# Substitutions in an antibody Fv against a phage tail assembly protein

Target, a phage tail assembly protein: MPLKPLLLNKKTFTFRDGQSVELHEPTLFQLQKANKAGDDVAQIKSLLFDCTMGELDERFLNGLPLEEFERLAKLVSEFRGIDSKNLDRV

Starting Fv, numbered sequentially along each chain: VH: EVQLVQSGAEVKKPGESLKISCQAFGYTFTDNNIEWIRQMPGQGLEWIGLIDPEESDTNYNENFKGQATLSADKSSSTAYLQWSSLKASDTAMYFCARKPNYVTSTNILDYWGQGTMVTVSS VL: DVVMTQTPLSLPVTPGEPASISCTSGQSLLNYNGDNLLHWYLQKPGQSPKLLIYKASDRASGVPDRFSGSGSGTDFTLKISRVEAEDVGVYFCSQSLQNPFTFGQGTKLEIK

Predicted starting complex, target first:
Amino acid sequence: MPLKPLLLNKKTFTFRDGQSVELHEPTLFQLQKANKAGDDVAQIKSLLFDCTMGELDERFLNGLPLEEFERLAKLVSEFRGIDSKNLDRV
Amino acid sequence: EVQLVQSGAEVKKPGESLKISCQAFGYTFTDNNIEWIRQMPGQGLEWIGLIDPEESDTNYNENFKGQATLSADKSSSTAYLQWSSLKASDTAMYFCARKPNYVTSTNILDYWGQGTMVTVSS
Amino acid sequence: DVVMTQTPLSLPVTPGEPASISCTSGQSLLNYNGDNLLHWYLQKPGQSPKLLIYKASDRASGVPDRFSGSGSGTDFTLKISRVEAEDVGVYFCSQSLQNPFTFGQGTKLEIK
Repeated sequence: MPLKPLLLNKKTFTFRDGQSVELHEPTLFQLQKANKAGDDVAQIKSLLFDCTMGELDERFLNGLPLEEFERLAKLVSEFRGIDSKNLDRV
Repeated sequence: EVQLVQSGAEVKKPGESLKISCQAFGYTFTDNNIEWIRQMPGQGLEWIGLIDPEESDTNYNENFKGQATLSADKSSSTAYLQWSSLKASDTAMYFCARKPNYVTSTNILDYWGQGTMVTVSS
Repeated sequence: DVVMTQTPLSLPVTPGEPASISCTSGQSLLNYNGDNLLHWYLQKPGQSPKLLIYKASDRASGVPDRFSGSGSGTDFTLKISRVEAEDVGVYFCSQSLQNPFTFGQGTKLEIK
């Protein structure tokens, strides 16, 4: 029987006004997609979109106060620490 | 064995258009971005833009928007740079290059095409 | 645009001696991961550029140990411990933090 997909770990992020959103860990595909998005901010936006199932879209993110965006950016940067170089090398 | 093979040198007159090809070998074309860089005679490098060949999504240097157009053909594993209405100042070596997917959070260019010399003169 | 400034622009070196190239950026190149998005390319005569060092200090595959990169934030250095004849060419630093990606003017290394 084929293997089933693993459930993705998730965490909650709360904005300064009390609204919240769930972020799930990205799949390998989502990380590779973010890697193709361009500069550093574009990659962060790509991850925020995918990790929130589309709730944090570009329109919403572009309207955030800078301090709130930076809080999100630091949170998703831990996902970008995953390096796929071993996959490319084999 | 990753290789990018570009179309041959071109001599153009001002006002003519340009289309350079960049054919990819030795990897899955749609997995990695193709980026375009030009080098003015005897001088430095200017980034033109990038394309994600899977989605045909592009990002341009704002200085070249309206002049440069990037495209890709998945079936031939080929990326294209088009340049409208050439000027003498567009005389340069034009390179395509690959963005690898093994180094996260950075935009590096690990394989470059051989370059296409474009000379624009009246 | 992030301005990248290299010094020197011309670097004559006797074979076997060390060489050092400086690159400064108009703003910090650290990203949120703490990585310096500063890279070095070598363009040998008549060839296309080749990646030499990425993220300030990581050698690309096949690059000899005599090449090393250092620095953080805005000030970076490429060092060649013992220059060989095959090292002749133009060295470029580049940044990939912010669109448009930009390059230094290049440092031409020549053997004398």

All structures and binding effects described here were predicted by computation, and none was measured.

## Trial 1: heavy-chain T104→D and light-chain Q98→S

The predicted verdict on heavy-chain T104→D with light-chain Q98→S was improved binding over the starting design. In CDR-H3, T104 had hydrogen-bonded to the backbone of target R80, whereas D104 lay against target S84 and hydrogen-bonded to it. Position 98 in CDR-L3 only grazed target D39, before and after. The carboxylate may have suited the serine hydroxyl, but neither substitution could be credited alone. The pair became the current lead.

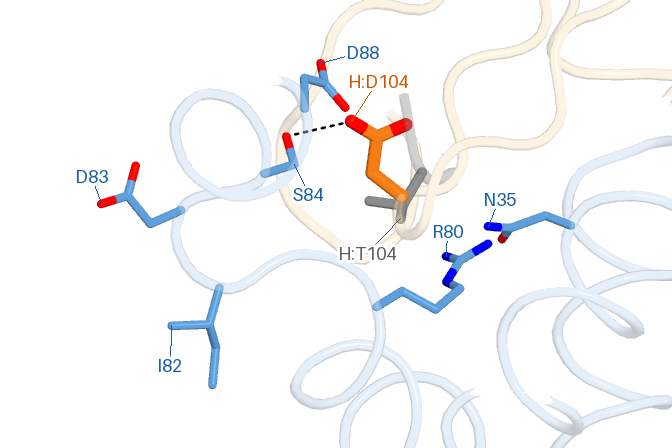
Heavy-chain T104→D near target R80, S84 and D88, with the old side chain gray, the new one orange and target residues blue. Only one of the repeated predictions is pictured each time, with dashes for its possible hydrogen bonds; a bond that most other predictions lack is treated as absent in the text.

## Trial 2: heavy-chain N107→Q and light-chain L97→H

When heavy-chain N107→Q and light-chain L97→H were introduced, the computed verdict was severe impairment. In the current lead, N107 of CDR-H3 brushed target G38, while L97 of CDR-L3 rested against target D40 and shared a backbone-to-backbone hydrogen bond with it. The variant could not be placed reliably on the target, so its contacts offered no explanation. It was discarded.

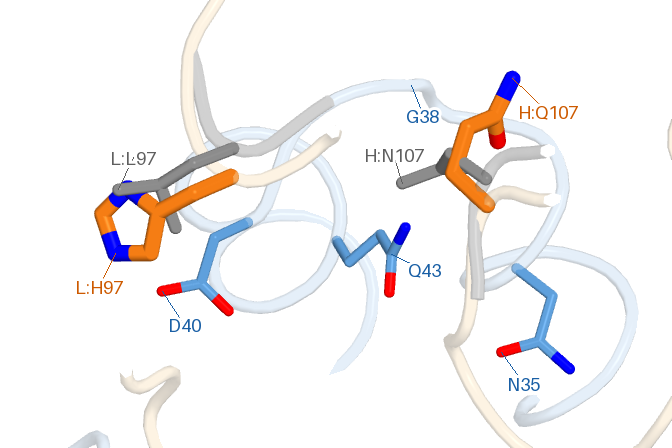
Light-chain L97→H and heavy-chain N107→Q with target N35, G38, D40 and Q43.

## Trial 3: light-chain L37→H and L97→R

In the light-chain L37→H, L97→R variant, predicted recognition of the target was far poorer. R97 kept the backbone bond to target D40 and added a salt bridge, but H37 in CDR-L1 lost the leucine's faint contact with D40. Light-chain N33 also let go of target S77. An attractive charge pair evidently did not offset the other changes, and both substitutions were dropped.

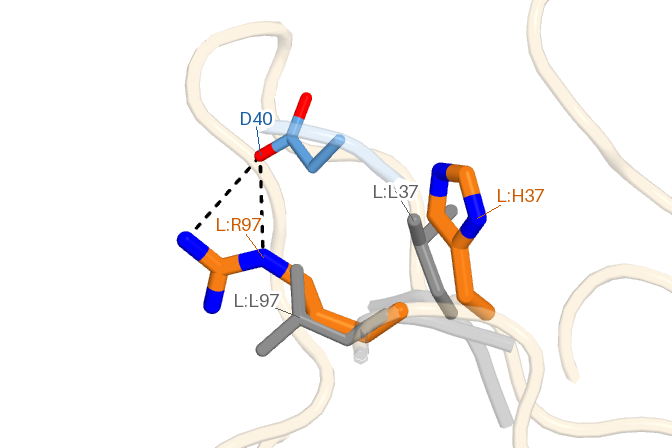
Light-chain L97→R and L37→H with target D40.

## Trial 4: light-chain N33→F and S98→Q

Modelled binding with light-chain N33→F and S98→Q worsened. In CDR-L1, N33 had hydrogen-bonded to target R80 and the backbone of S77. F33 exchanged those bonds for packing against target I44, S77 and R80, while light-chain Y32 gained contact with target D40 and lost E70. The restored Q98 still only skimmed target D39. Either substitution could have caused the decline, and the current lead stood.

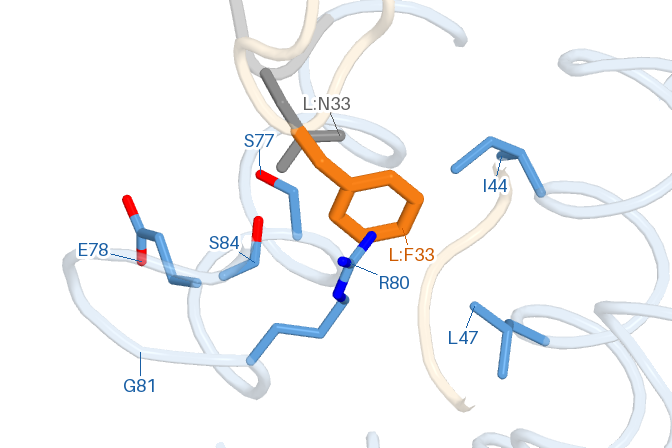
Light-chain N33→F among target I44, L47, S77 and R80.

## Trial 5: heavy-chain T30→E and S105→L

Following heavy-chain T30→E and S105→L, the Fv was predicted to bind much more weakly. Position 30 in CDR-H1 held target K36 through its backbone, a bond that glutamate preserved. In CDR-H3, S105 had sat against target R80, but L105 merely brushed target N35, and light-chain N33 lost its bond to R80 as well. New hydrogen bonds elsewhere did not compensate. Leucine may have been too bulky, although it was not tested alone. Neither change was kept.

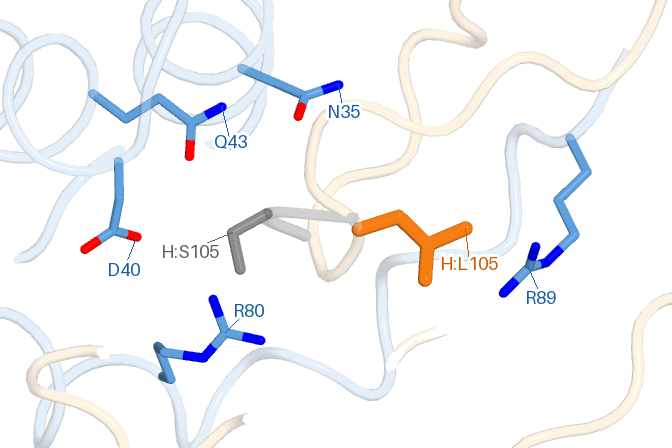
Heavy-chain S105→L with target N35, D40, Q43 and R80.

## Trial 6: heavy-chain D104→E and light-chain F101→Y

The computed verdict on heavy-chain D104→E with light-chain F101→Y was greatly reduced binding. E104 gave up target S84 and only grazed N35. In CDR-L3, F101 had leaned on target D39; Y101 instead met G38 and hydrogen-bonded to the D39 backbone. The Fv shifted, and light-chain N33 lost target S77 and R80. Two chemically conservative substitutions had together disturbed the whole pose, and both were rejected.

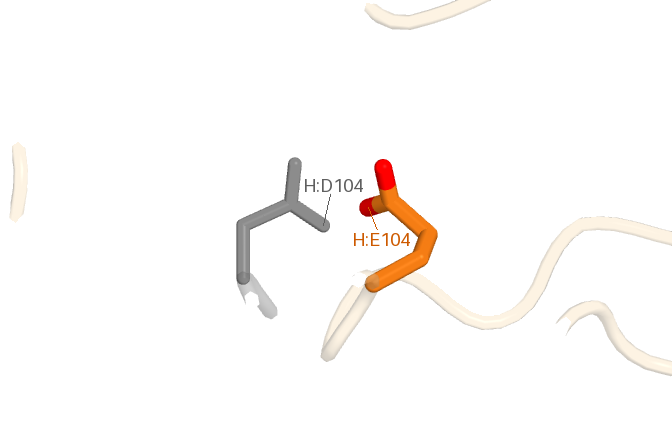
Heavy-chain D104→E, with the old binder laid onto the new pose and no target residue near enough to draw.

## Trial 7: heavy-chain S105→K

With heavy-chain S105→K introduced alone, the modelled verdict was severe impairment. S105 had nestled against target R80, whereas lysine found no stable partner. Light-chain N33 again lost its bonds to target R80 and the S77 backbone, though it formed another to S77. Lysine's charge may have been unwelcome near arginine, but the similar result with leucine suggested size as a shared cause. Serine stayed.

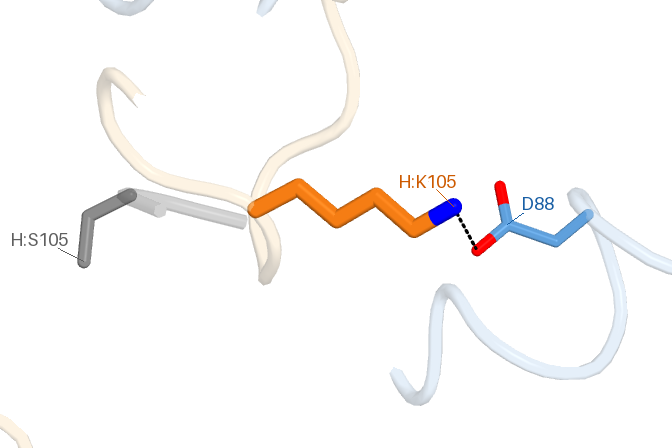
Heavy-chain S105→K with target D88, the old binder laid onto the new pose.

## Trial 8: heavy-chain K99→L

In the heavy-chain K99→L variant, predicted recognition was far poorer. K99, at the base of CDR-H3, had made only marginal contact with target N35, yet with leucine no dependable pose emerged. So slight a contact did not explain the loss; lysine may have supported the loop's shape or suited its polar surroundings. It was retained.

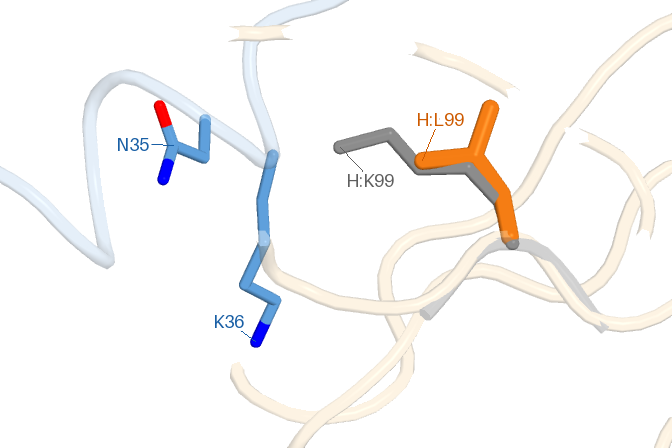
Heavy-chain K99→L with target N35 and K36, the variant laid onto the earlier design's pose.

## Trial 9: light-chain L37→A and F101→V

Computed binding with light-chain L37→A and F101→V worsened sharply. L37 had brushed target D40 and F101 had rested on D39, but neither smaller side chain kept a lasting contact. The pose moved, and light-chain N33 lost target S77 and R80. The larger residues probably helped seat the Fv against this acidic stretch, and both stayed in the current lead.

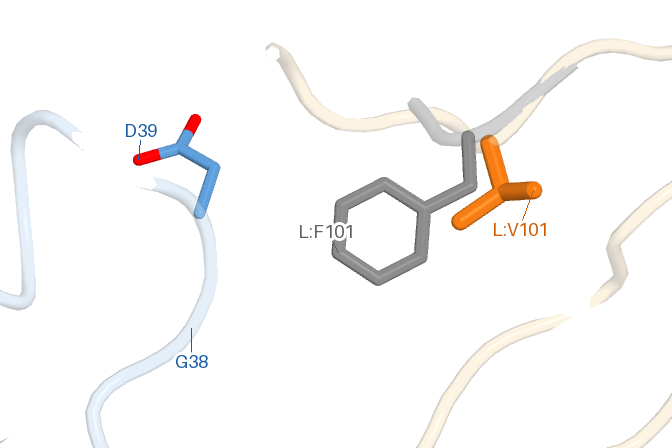
Light-chain F101→V with target G38 and D39.

## Trial 10: heavy-chain D52→S and light-chain L97→P

Following heavy-chain D52→S and light-chain L97→P, the Fv was expected to bind much more weakly. D52 in CDR-H2 had formed a salt bridge with target K36, which the neutral serine scarcely reached. P97 kept the backbone bond to target D40 but lost leucine's packing. In the shifted pose, heavy-chain E55 took up a salt bridge to K36, while heavy-chain T30 lost its bond there and light-chain Y32 left target E70 and A73. The replacement bridge was apparently insufficient, and the variant was set aside.

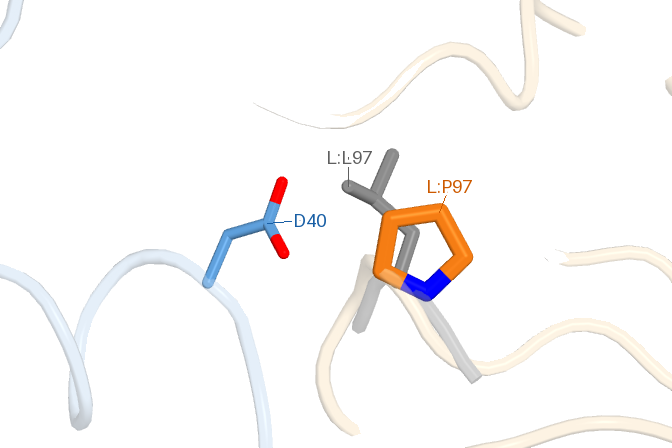
Light-chain L97→P with target D40.

## Trial 11: light-chain N31→S and N33→F

The predicted verdict on light-chain N31→S with N33→F was improved binding. N31 had grazed target D40 and R80, and S31 grazed only D40. F33 surrendered the asparagine's hydrogen bonds but lay against target I44, L47, S77 and R80, a helical surface whose aliphatic side chains suit a nonpolar ring. As the pose adjusted, light-chain Y32 gained packing and a backbone bond with target D40, and heavy-chain S105 bonded to target Q43.

In trial 4, alongside N31 and Q98, the same phenylalanine had not reached L47. Its value therefore seemed to depend on its neighbours, perhaps because serine left it more room. This pair joined the current lead.

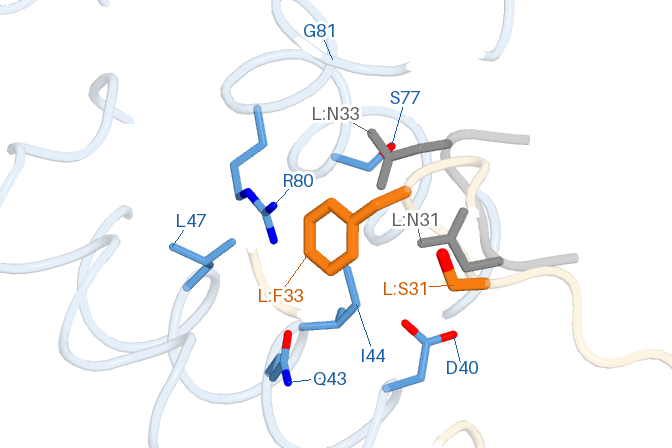
Light-chain N33→F and N31→S with target D40, I44, L47, S77 and R80.

## Trial 12: light-chain F33→Y

When light-chain F33→Y was introduced, the computed verdict was impairment. Tyrosine added a hydrogen bond to target R80 but lost contact with L47. The pose shifted, breaking bonds from heavy-chain S105 to R80 and from light-chain Y32 to target S77. The hydroxyl probably kept the ring from settling into the nonpolar patch, so F33 remained.

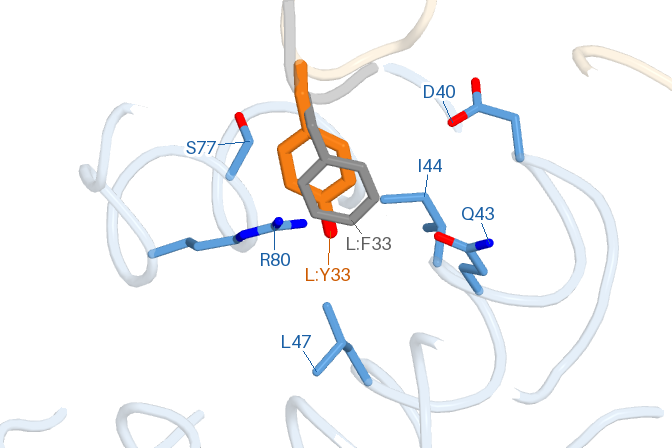
Light-chain F33→Y among target I44, L47, S77 and R80.

## Trial 13: heavy-chain N59→D

In the heavy-chain N59→D variant, predicted recognition was essentially intact. N59 in CDR-H2 had hydrogen-bonded to the backbone of target A37, whereas aspartate made no persistent contact. That bond apparently contributed little. With nothing gained, the current lead kept N59.

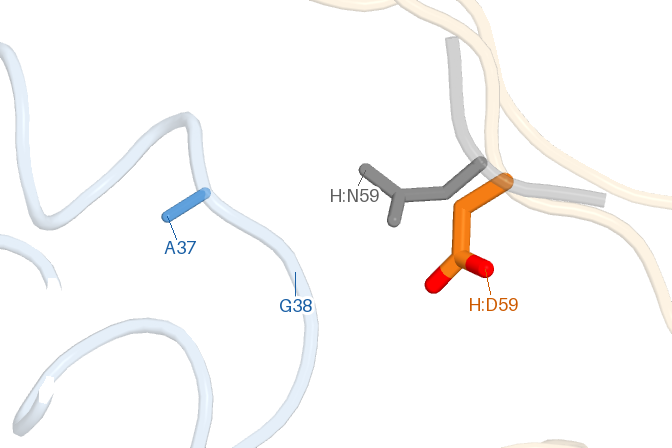
Heavy-chain N59→D with target A37 and G38.

## Trial 14: heavy-chain N59→W and light-chain F33→E

Modelled binding with heavy-chain N59→W and light-chain F33→E worsened greatly. W59 traded the hydrogen bond for packing against target A37 and G38. E33 formed a salt bridge with target R80 but abandoned I44, L47 and S77, and the pose moved. Losing the nonpolar contacts was a plausible cause, although the bulky tryptophan may have contributed. Neither was carried forward.

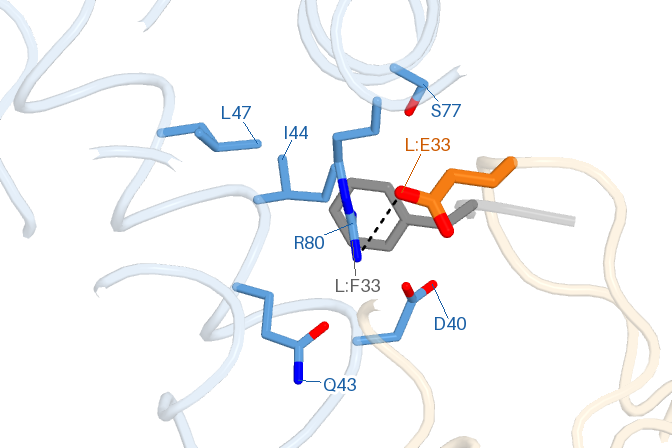
Light-chain F33→E with target I44, L47, S77 and R80.

## Trial 15: heavy-chain T106→P

Following heavy-chain T106→P, the Fv was predicted to bind more strongly. Neither residue held a steady contact with the target, but the surrounding CDR-H3 contacts changed. Heavy-chain K99 and the S105 backbone gained hydrogen bonds to target N35, and heavy-chain V103 settled against target L31, while S105 released target Q43 and R80. Proline restricts backbone rotation and may have favoured a loop shape that fitted the helix bearing L31 and N35. This variant became the current lead.

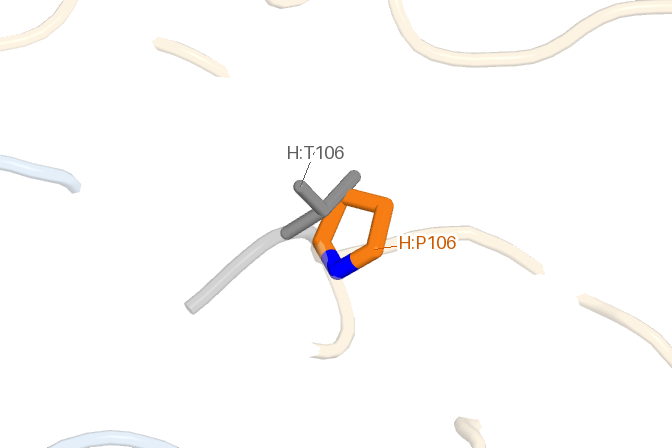
Heavy-chain T106→P, with no target residue near enough to draw.

## Trial 16: light-chain F33→W and L97→G

The computed verdict on light-chain F33→W with L97→G was reduced binding. Tryptophan kept the phenylalanine's contacts, including target L47, and added a hydrogen bond to Q43. G97 preserved the backbone bond to target D40 but had no side chain to lay against it. That loss, or glycine's flexibility, may explain the decline, though tryptophan could not be cleared. Both were dropped.

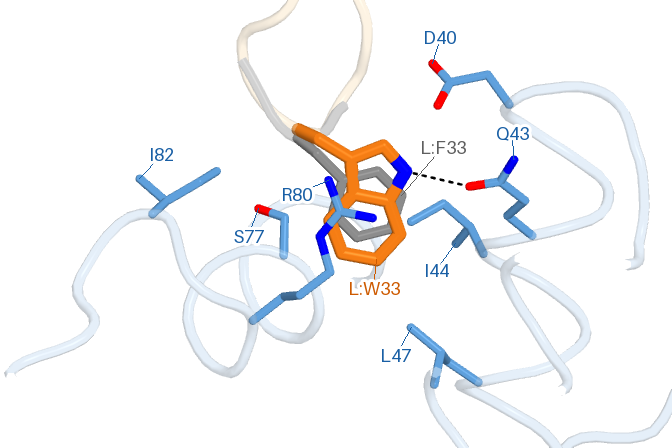
Light-chain F33→W among target Q43, I44, L47, S77 and R80.

## Trial 17: heavy-chain S56→G and light-chain F33→L

When heavy-chain S56→G and light-chain F33→L were introduced, the predicted verdict was impairment. Position 56 in CDR-H2 had no steady target contact in either form. L33 met target I44, S77 and R80 but fell short of L47, and light-chain Y32 lost hydrogen bonds to target E70 and S77. Leucine may have filled the patch less well, though an indirect effect of glycine remained possible. The current lead was unchanged.

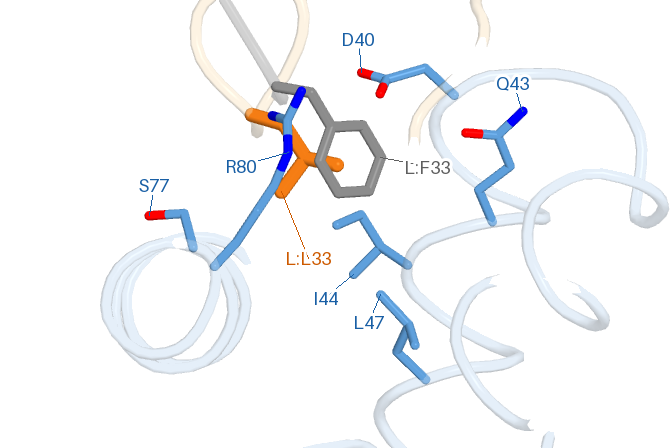
Light-chain F33→L among target I44, L47, S77 and R80.

## The resulting design

The best design, from trial 15, carried heavy-chain T104→D and T106→P with light-chain N31→S, N33→F and Q98→S. Its predicted binding was far better than that of the starting Fv, and its interface was modelled with confidence.

Final sequence: VH: EVQLVQSGAEVKKPGESLKISCQAFGYTFTDNNIEWIRQMPGQGLEWIGLIDPEESDTNYNENFKGQATLSADKSSSTAYLQWSSLKASDTAMYFCARKPNYVDSPNILDYWGQGTMVTVSS VL: DVVMTQTPLSLPVTPGEPASISCTSGQSLLSYFGDNLLHWYLQKPGQSPKLLIYKASDRASGVPDRFSGSGSGTDFTLKISRVEAEDVGVYFCSQSLSNPFTFGQGTKLEIK

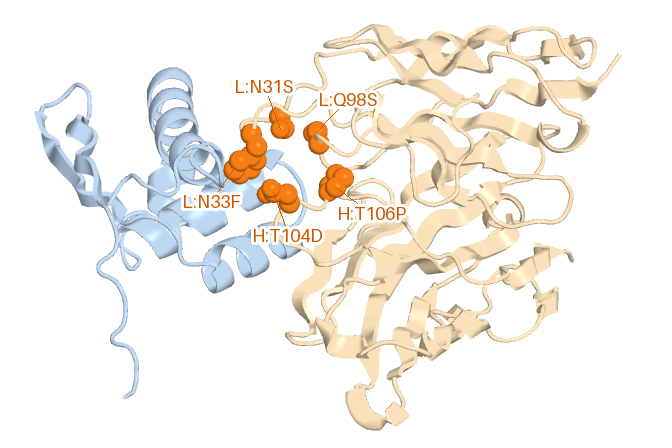
The whole final complex, with the target pale blue, the binder pale orange and side chains that differ from the start shown as orange spheres.

## What this target wants from a binder

The predictions favoured aromatic rings on the target's helical face: light-chain F33 against I44, L47, S77 and R80, with small serines at light-chain 31 and 98, and light-chain Y32 spanning D40, I44, F69, E70 and A73. At target D39 and D40 they favoured backbone bonds from light-chain L97 and N99, supported by the nonpolar bulk of L97 and F101. Every variant replacing L97 fared worse, although each carried a second substitution.

On the heavy chain, the preferred models held target K36 with acidic D52 and hydrogen bonds from T30 and N33. Target N35 was met by K99 and a small, polar S105, while nonpolar V103 covered L28, L31 and Q32. Proline at 106 appeared to help indirectly.

The predictions argued against long side chains at heavy-chain 105, leucine at heavy-chain 99, and giving up the L47 contact at light-chain 33 for a polar bond to R80. An added salt bridge or hydrogen bond was repeatedly insufficient when the surrounding contacts were lost.